# Fitting a nanobody to the antitoxin GhoS

A surface that mixes oily and polar side chains asks two things of a binder: cover the oily groups closely, and offer hydrogen bonds to the polar groups that lose their water. That is the problem at this site on GhoS, the endoribonuclease antitoxin of a type V toxin-antitoxin system from Pluralibacter.

Target sequence: MRHKHLGVFIITFAYPEALNEVHDKLTPLLLQYHFATVVADGHGVARPLPKDTWAIASFMSLSELTVFIKKIITIIPNFQPEIRVMTRDDYFSQAFSSQA

Starting nanobody (VHH): EVQLVESGGGVVQPGGSLRLSCAASGFTLSDYHMSWVRQAPGKGPEWVSSIFAGIDFTLYADSVKGRFTISRDNSKNTLYLQMNSLRPEDTALYYCARDSRGGALSGGYFGFDHSSQGTLVTVSS

Every structure and every shift in binding here comes from computation, not experiment. Each trial makes a few swaps in the template, the best design so far. Swaps are always in the binder, and numbering runs sequentially along each chain rather than by an antibody scheme.

## Trial 1: H33->F, F57->Y and Y109->S

These swaps are predicted to render the binder less sticky toward GhoS. Neither the starting design nor this variant docks reliably, so contacts cannot explain the drop.

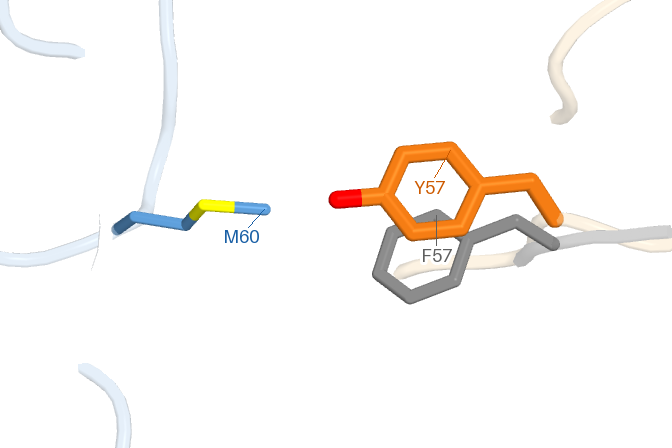
F57->Y near target M60, with the old binder laid onto the new pose, the old side chain gray, the new one orange and the target blue. In every panel, a dashed line is a polar contact in that particular model; the discussion ignores those that don't recur across predictions.

## Trial 2: R101->S and L105->F

Here's the takeaway for this pair: predicted binding deteriorates. A positive charge goes and an aromatic ring arrives, but their placement is too uncertain to interpret.

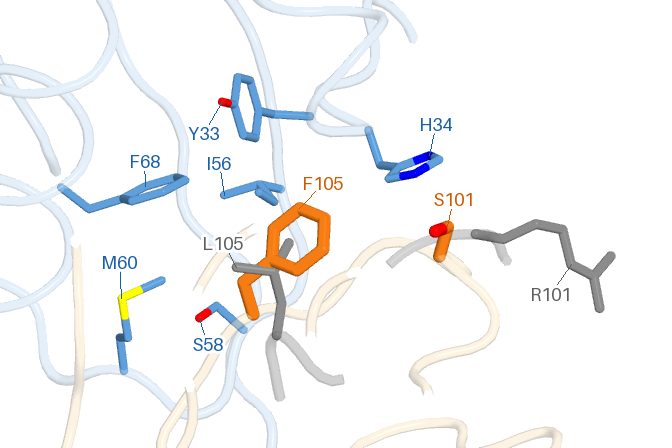
L105->F and R101->S with target Y33, H34, I56, S58, M60 and F68.

## Trial 3: H33->T, F52->Y and F110->G

Applied to the template, these swaps yield a looser predicted binder. Two rings disappear and a third gains a hydroxyl, again without a dependable pose.

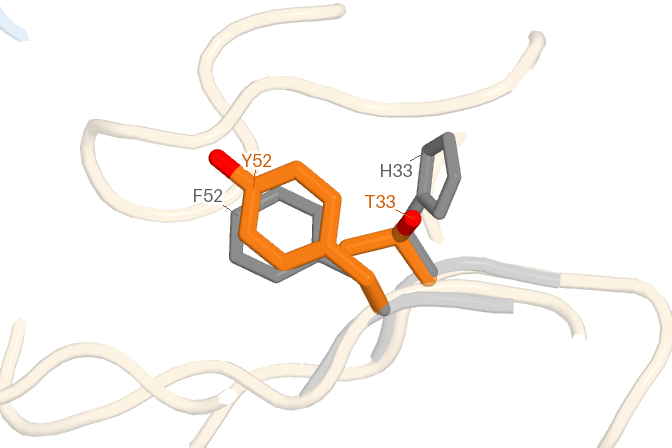
F52->Y and H33->T, with the old binder laid onto the new pose and no target residue nearby.

## Trial 4: D56->N and G102->Y

This pair makes the binder less sticky in the model. It removes a negative charge and replaces a flexible glycine, but no trustworthy contacts show which matters.

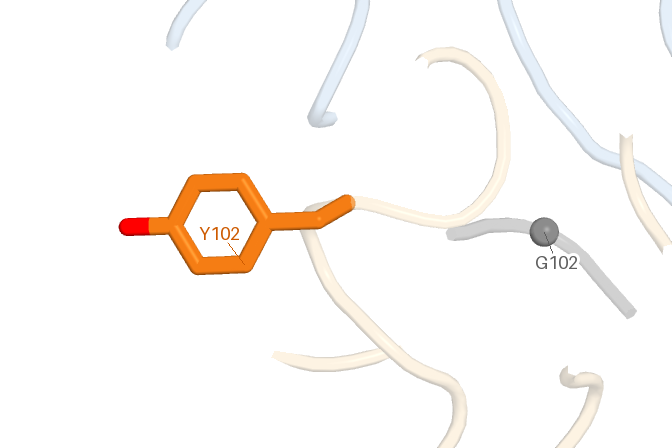
G102->Y, with the old binder laid onto the new pose and no target residue in range.

## Trial 5: G54->L and I55->V

The takeaway here is that computed binding weakens. Aliphatic bulk grows at one position and shrinks at the next, while the docking stays unresolved.

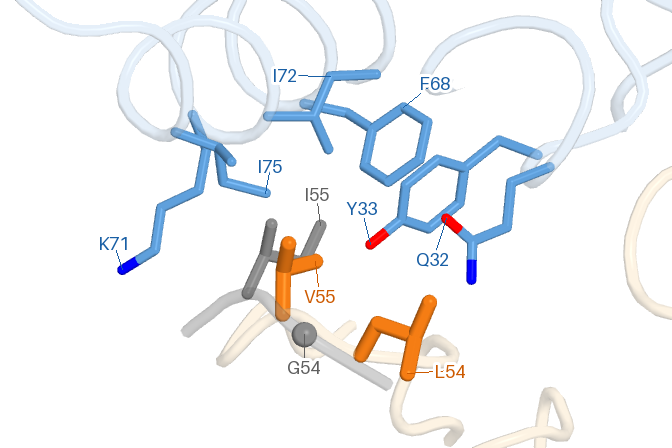
I55->V and G54->L with target Q32, Y33, F68, K71, I72 and I75.

## Trial 6: G54->R and R101->S

Together, these swaps yield a tighter predicted binder, and a credible pose emerges. Binder R54 hydrogen-bonds to target Q32, while binder S101 makes a backbone hydrogen bond with target H34.

Arginine's reach and hydrogen-bond donors plausibly suit the glutamine amide, although neither swap is tested alone. Both enter the template.

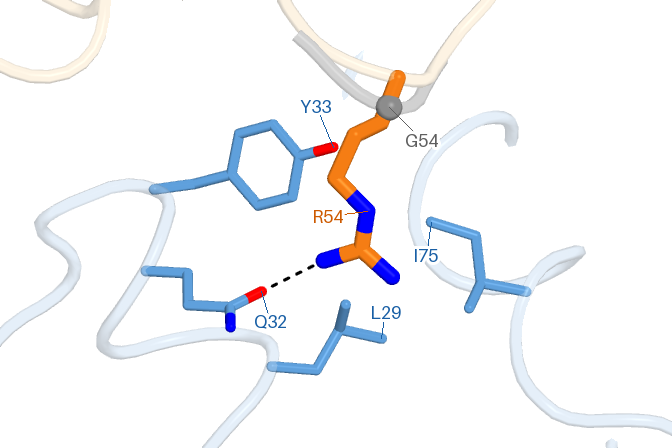
G54->R with target L29, Q32, Y33 and I75.

## Trial 7: F52->L, R54->L and Y109->S

These swaps are expected to render the binder far less sticky. In the template, F52 rests against target F68, R54 bonds to target Q32, and Y109 lies against target M1. The variant has no reliable pose, perhaps because all three contacts are disturbed at once.

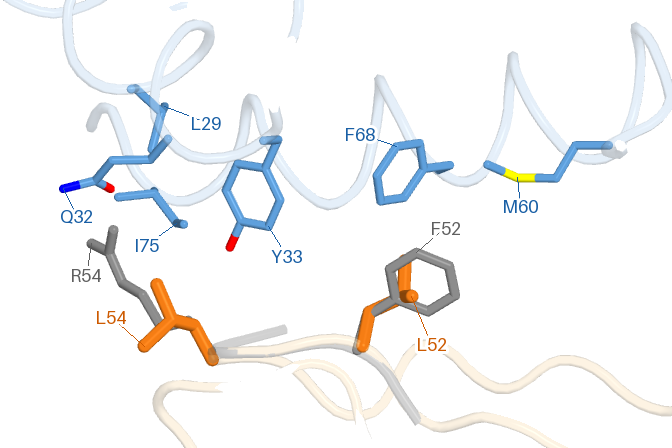
R54->L and F52->L laid onto the earlier pose, near target Q32, Y33, M60, F68 and I75.

## Trial 8: H33->S, S101->R and Y109->S

Here's the takeaway for this trio: predicted binding improves. The new serines give up packing against target Y33 and M1. The restored R101 leans on target Q32, replacing the backbone bond from S101 to target H34, and binder R54 gains packing against target I75.

Removing two rings may let the binder settle better elsewhere, so a visible contact is not always worth keeping. All three swaps carry forward.

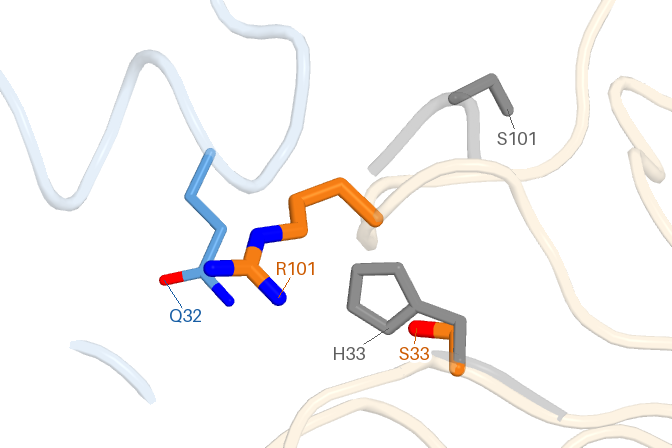
S101->R and H33->S near target Q32, with the old binder laid onto the new pose.

## Trial 9: F57->V and S106->R

Applied to the new template, this pair yields a far looser predicted binder with no dependable pose. Binder F57 normally nestles among target M60, V67, F68 and K71, a span that valine is probably too short to cover. Binder S106 only grazes target F59, and a large charged replacement could add its own penalty.

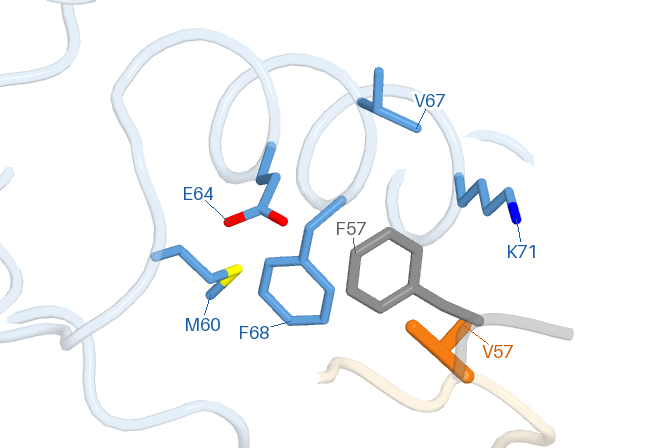
F57->V with target M60, E64, V67, F68 and K71.

## Trial 10: G102->F and G103->V

These swaps leave the binder less sticky in the model. Binder position 102 loses its backbone hydrogen bond to target H34, which the new ring merely brushes. The pose shifts, with binder V103 packing against target H34 and binder I55 against target Y33.

The added packing apparently fails to compensate. Glycine may permit a loop shape that larger residues disfavor.

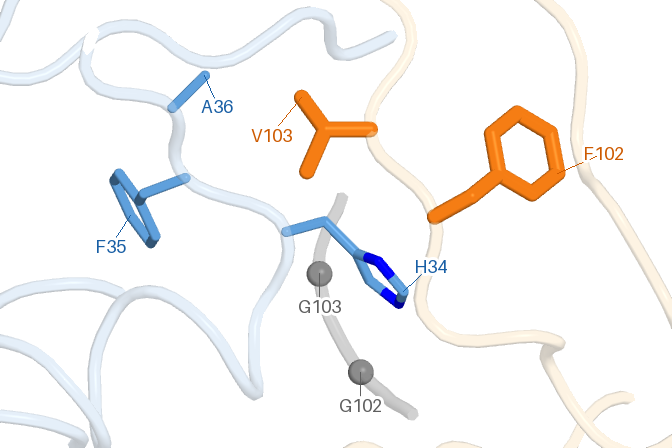
G102->F and G103->V near target H34, F35 and A36, with the old binder laid onto the new pose.

## Trial 11: F57->I, A104->N and S106->Y

The takeaway is a steep fall in predicted binding, and the docking becomes uncertain. Isoleucine is oily but lacks the flat face that F57 presents to the target helix. Binder A104 skims target Y33, M60, F68 and the strand from I56 to S58, where asparagine may be too large or polar. Tyrosine also adds bulk near target F59.

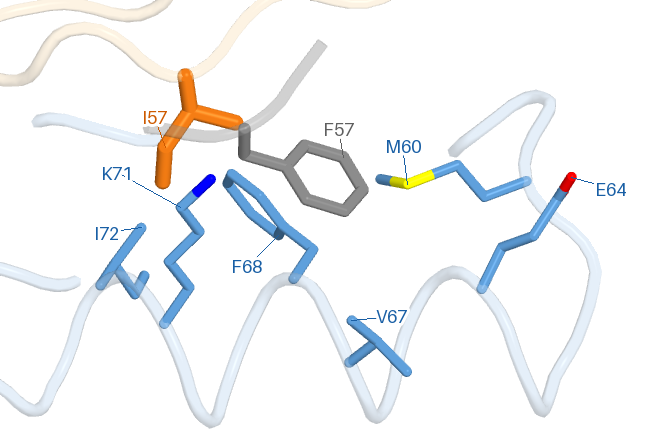
F57->I with target M60, E64, V67, F68, K71 and I72.

## Trial 12: F52->Y and R54->L

This pair yields a looser binder in the prediction. Binder Y52 keeps the contact with target F68 and adds target Y33 and M60. Binder L54, however, loses arginine's hydrogen bond to target Q32 and only skims target I75. The loss at 54 seems to outweigh the broader packing at 52.

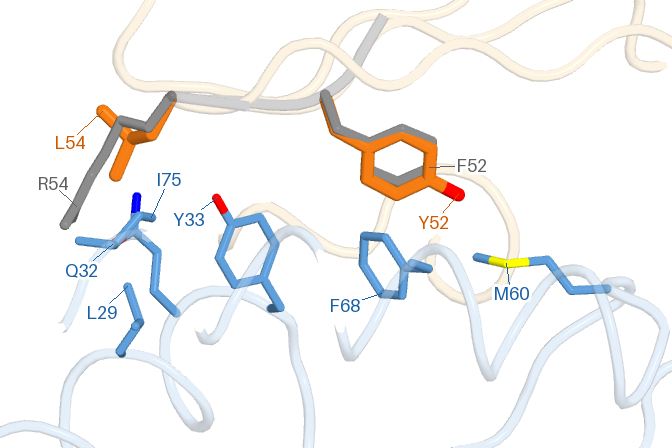
F52->Y and R54->L with target L29, Q32, Y33, M60, F68 and I75.

## Trial 13: R54->K, F57->I and G103->A

These swaps are predicted to render the binder much less sticky, with no clear pose. Lysine keeps the charge but may not reproduce arginine's hold on target Q32 and I75. The F57 ring goes again, and alanine adds a methyl near target Q32, Y33 and H34. Even mild-looking swaps can be costly together.

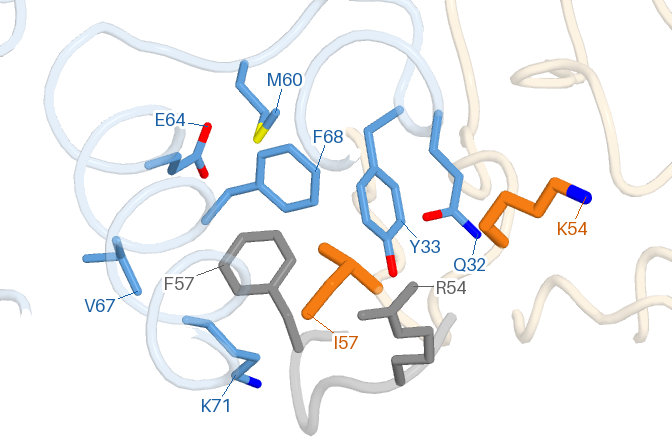
F57->I and R54->K with target Q32, Y33, M60, V67, F68 and K71.

## Trial 14: D31->N and S106->L

Here's the takeaway for these two: predicted binding improves greatly. Where binder S106 only grazes target F59, L106 packs against target L6 and A57. Other contacts follow, as binder W47 and L59 meet target F59 and binder L105 meets target H34.

Leucine plausibly covers a nonpolar patch that serine cannot. Binder position 31 just brushes target Q32 before and after, though removing its charge could contribute. Both swaps join the template.

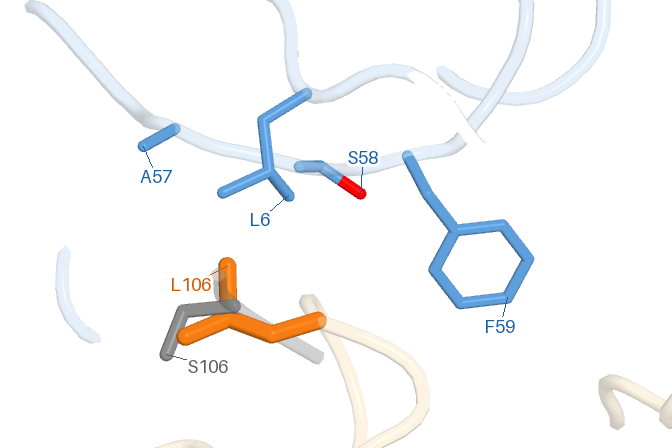
S106->L with target L6, A57, S58 and F59.

## Trial 15: N31->L, R54->N and L105->N

Applied to this template, the trio yields a far looser predicted binder that cannot be placed reliably. Binder L105 normally packs against target H34, I56 and F68 and makes backbone hydrogen bonds with target S58 and F59. Polar asparagine probably suits that largely oily niche poorly, and at binder position 54 it may fall short of target Q32. Binder N31 has little contact to lose.

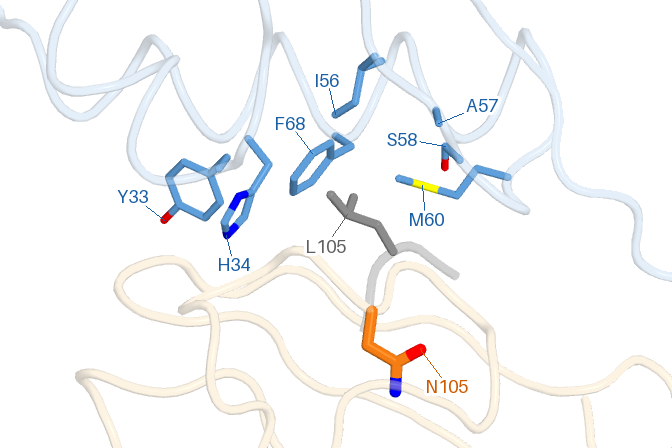
L105->N with target Y33, H34, I56, A57, S58, M60 and F68.

## Trial 16: R54->T, L106->I and G107->N

These swaps make the modelled binder far less sticky and its pose uncertain. Threonine lacks arginine's reach toward target Q32, isoleucine changes the shape offered to target L6 and A57, and asparagine replaces a glycine beside target F59. Any of them could be responsible.

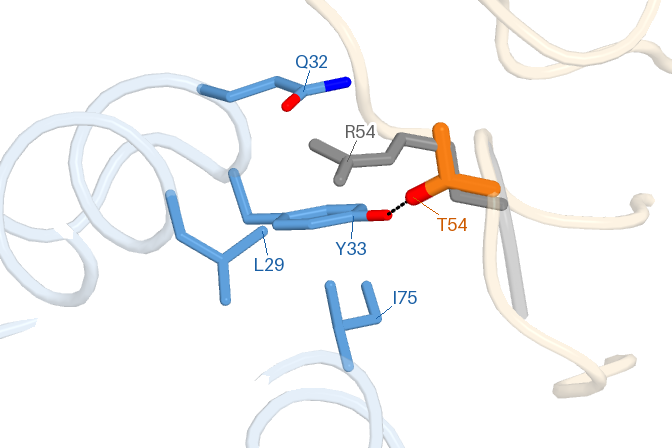
R54->T with target L29, Q32, Y33 and I75.

## Trial 17: L106->P and G107->R

The takeaway for this pair is that computed binding deteriorates sharply. Neither new residue holds a steady contact, and the pose shifts. Binder W47 and L59 leave target F59, and binder G102 loses its bond to target H34.

Binder D99 and R101 form new hydrogen bonds to that histidine, apparently too little to compensate. Proline's constrained backbone may distort the loop.

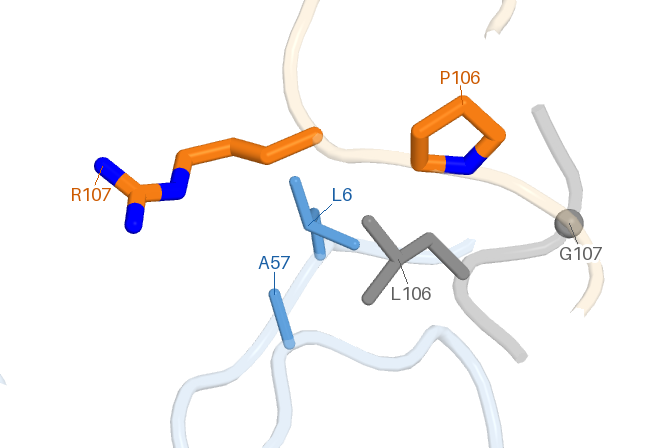
L106->P and G107->R near target L6 and A57, with the old binder laid onto the new pose.

## Trial 18: N31->Y and L106->S

These swaps yield a much looser predicted binder. Binder position 31 still only brushes target Q32, while S106 lets go of target L6 and A57. The pose shifts, and although binder F52 gains target M60, the supporting contacts acquired in trial 14 vanish. This reversal points toward L106, though position 31 changes in both trials.

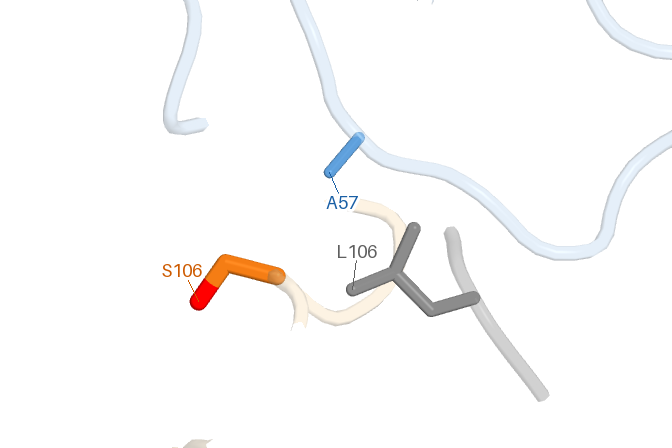
L106->S near target A57, with the old binder laid onto the new pose.

## The final design

The best design comes from trial 14 and carries D31->N, H33->S, G54->R, S106->L and Y109->S. It is predicted to bind far better than the start, with a confidently modelled interface.

Final sequence: EVQLVESGGGVVQPGGSLRLSCAASGFTLSNYSMSWVRQAPGKGPEWVSSIFARIDFTLYADSVKGRFTISRDNSKNTLYLQMNSLRPEDTALYYCARDSRGGALLGGSFGFDHSSQGTLVTVSS

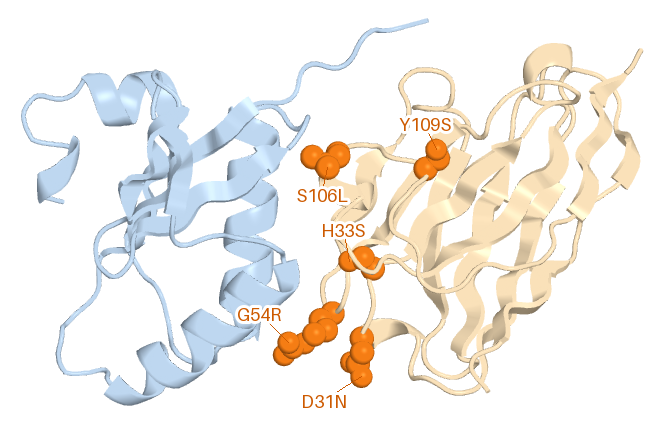
The final complex, with the target pale blue, the binder pale orange and side chains that differ from the start as orange spheres.

## What GhoS wants from a binder

The predictions favor hydrophobic cover around target F68, supplied by binder F52, I55, L105 and an aromatic ring at 57. Leucine at binder position 106 extends that cover to target L6 and A57, while binder W47 and L59 press against target F59.

Polar contacts complete the modelled fit. Arginine at binder position 54 reaches target Q32, and binder D62 forms salt bridges with target R2 and K4. Backbone hydrogen bonds link binder A53, D56 and G102 to target Y33, K71 and H34 respectively, and binder L105 to target S58 and F59.

The predictions disfavor aliphatic replacements for binder F57, shorter side chains at 54, polar residues at 105 or 106, and added bulk at glycines 102, 103 and 107. Because every swap comes in a group, each of these preferences remains an inference.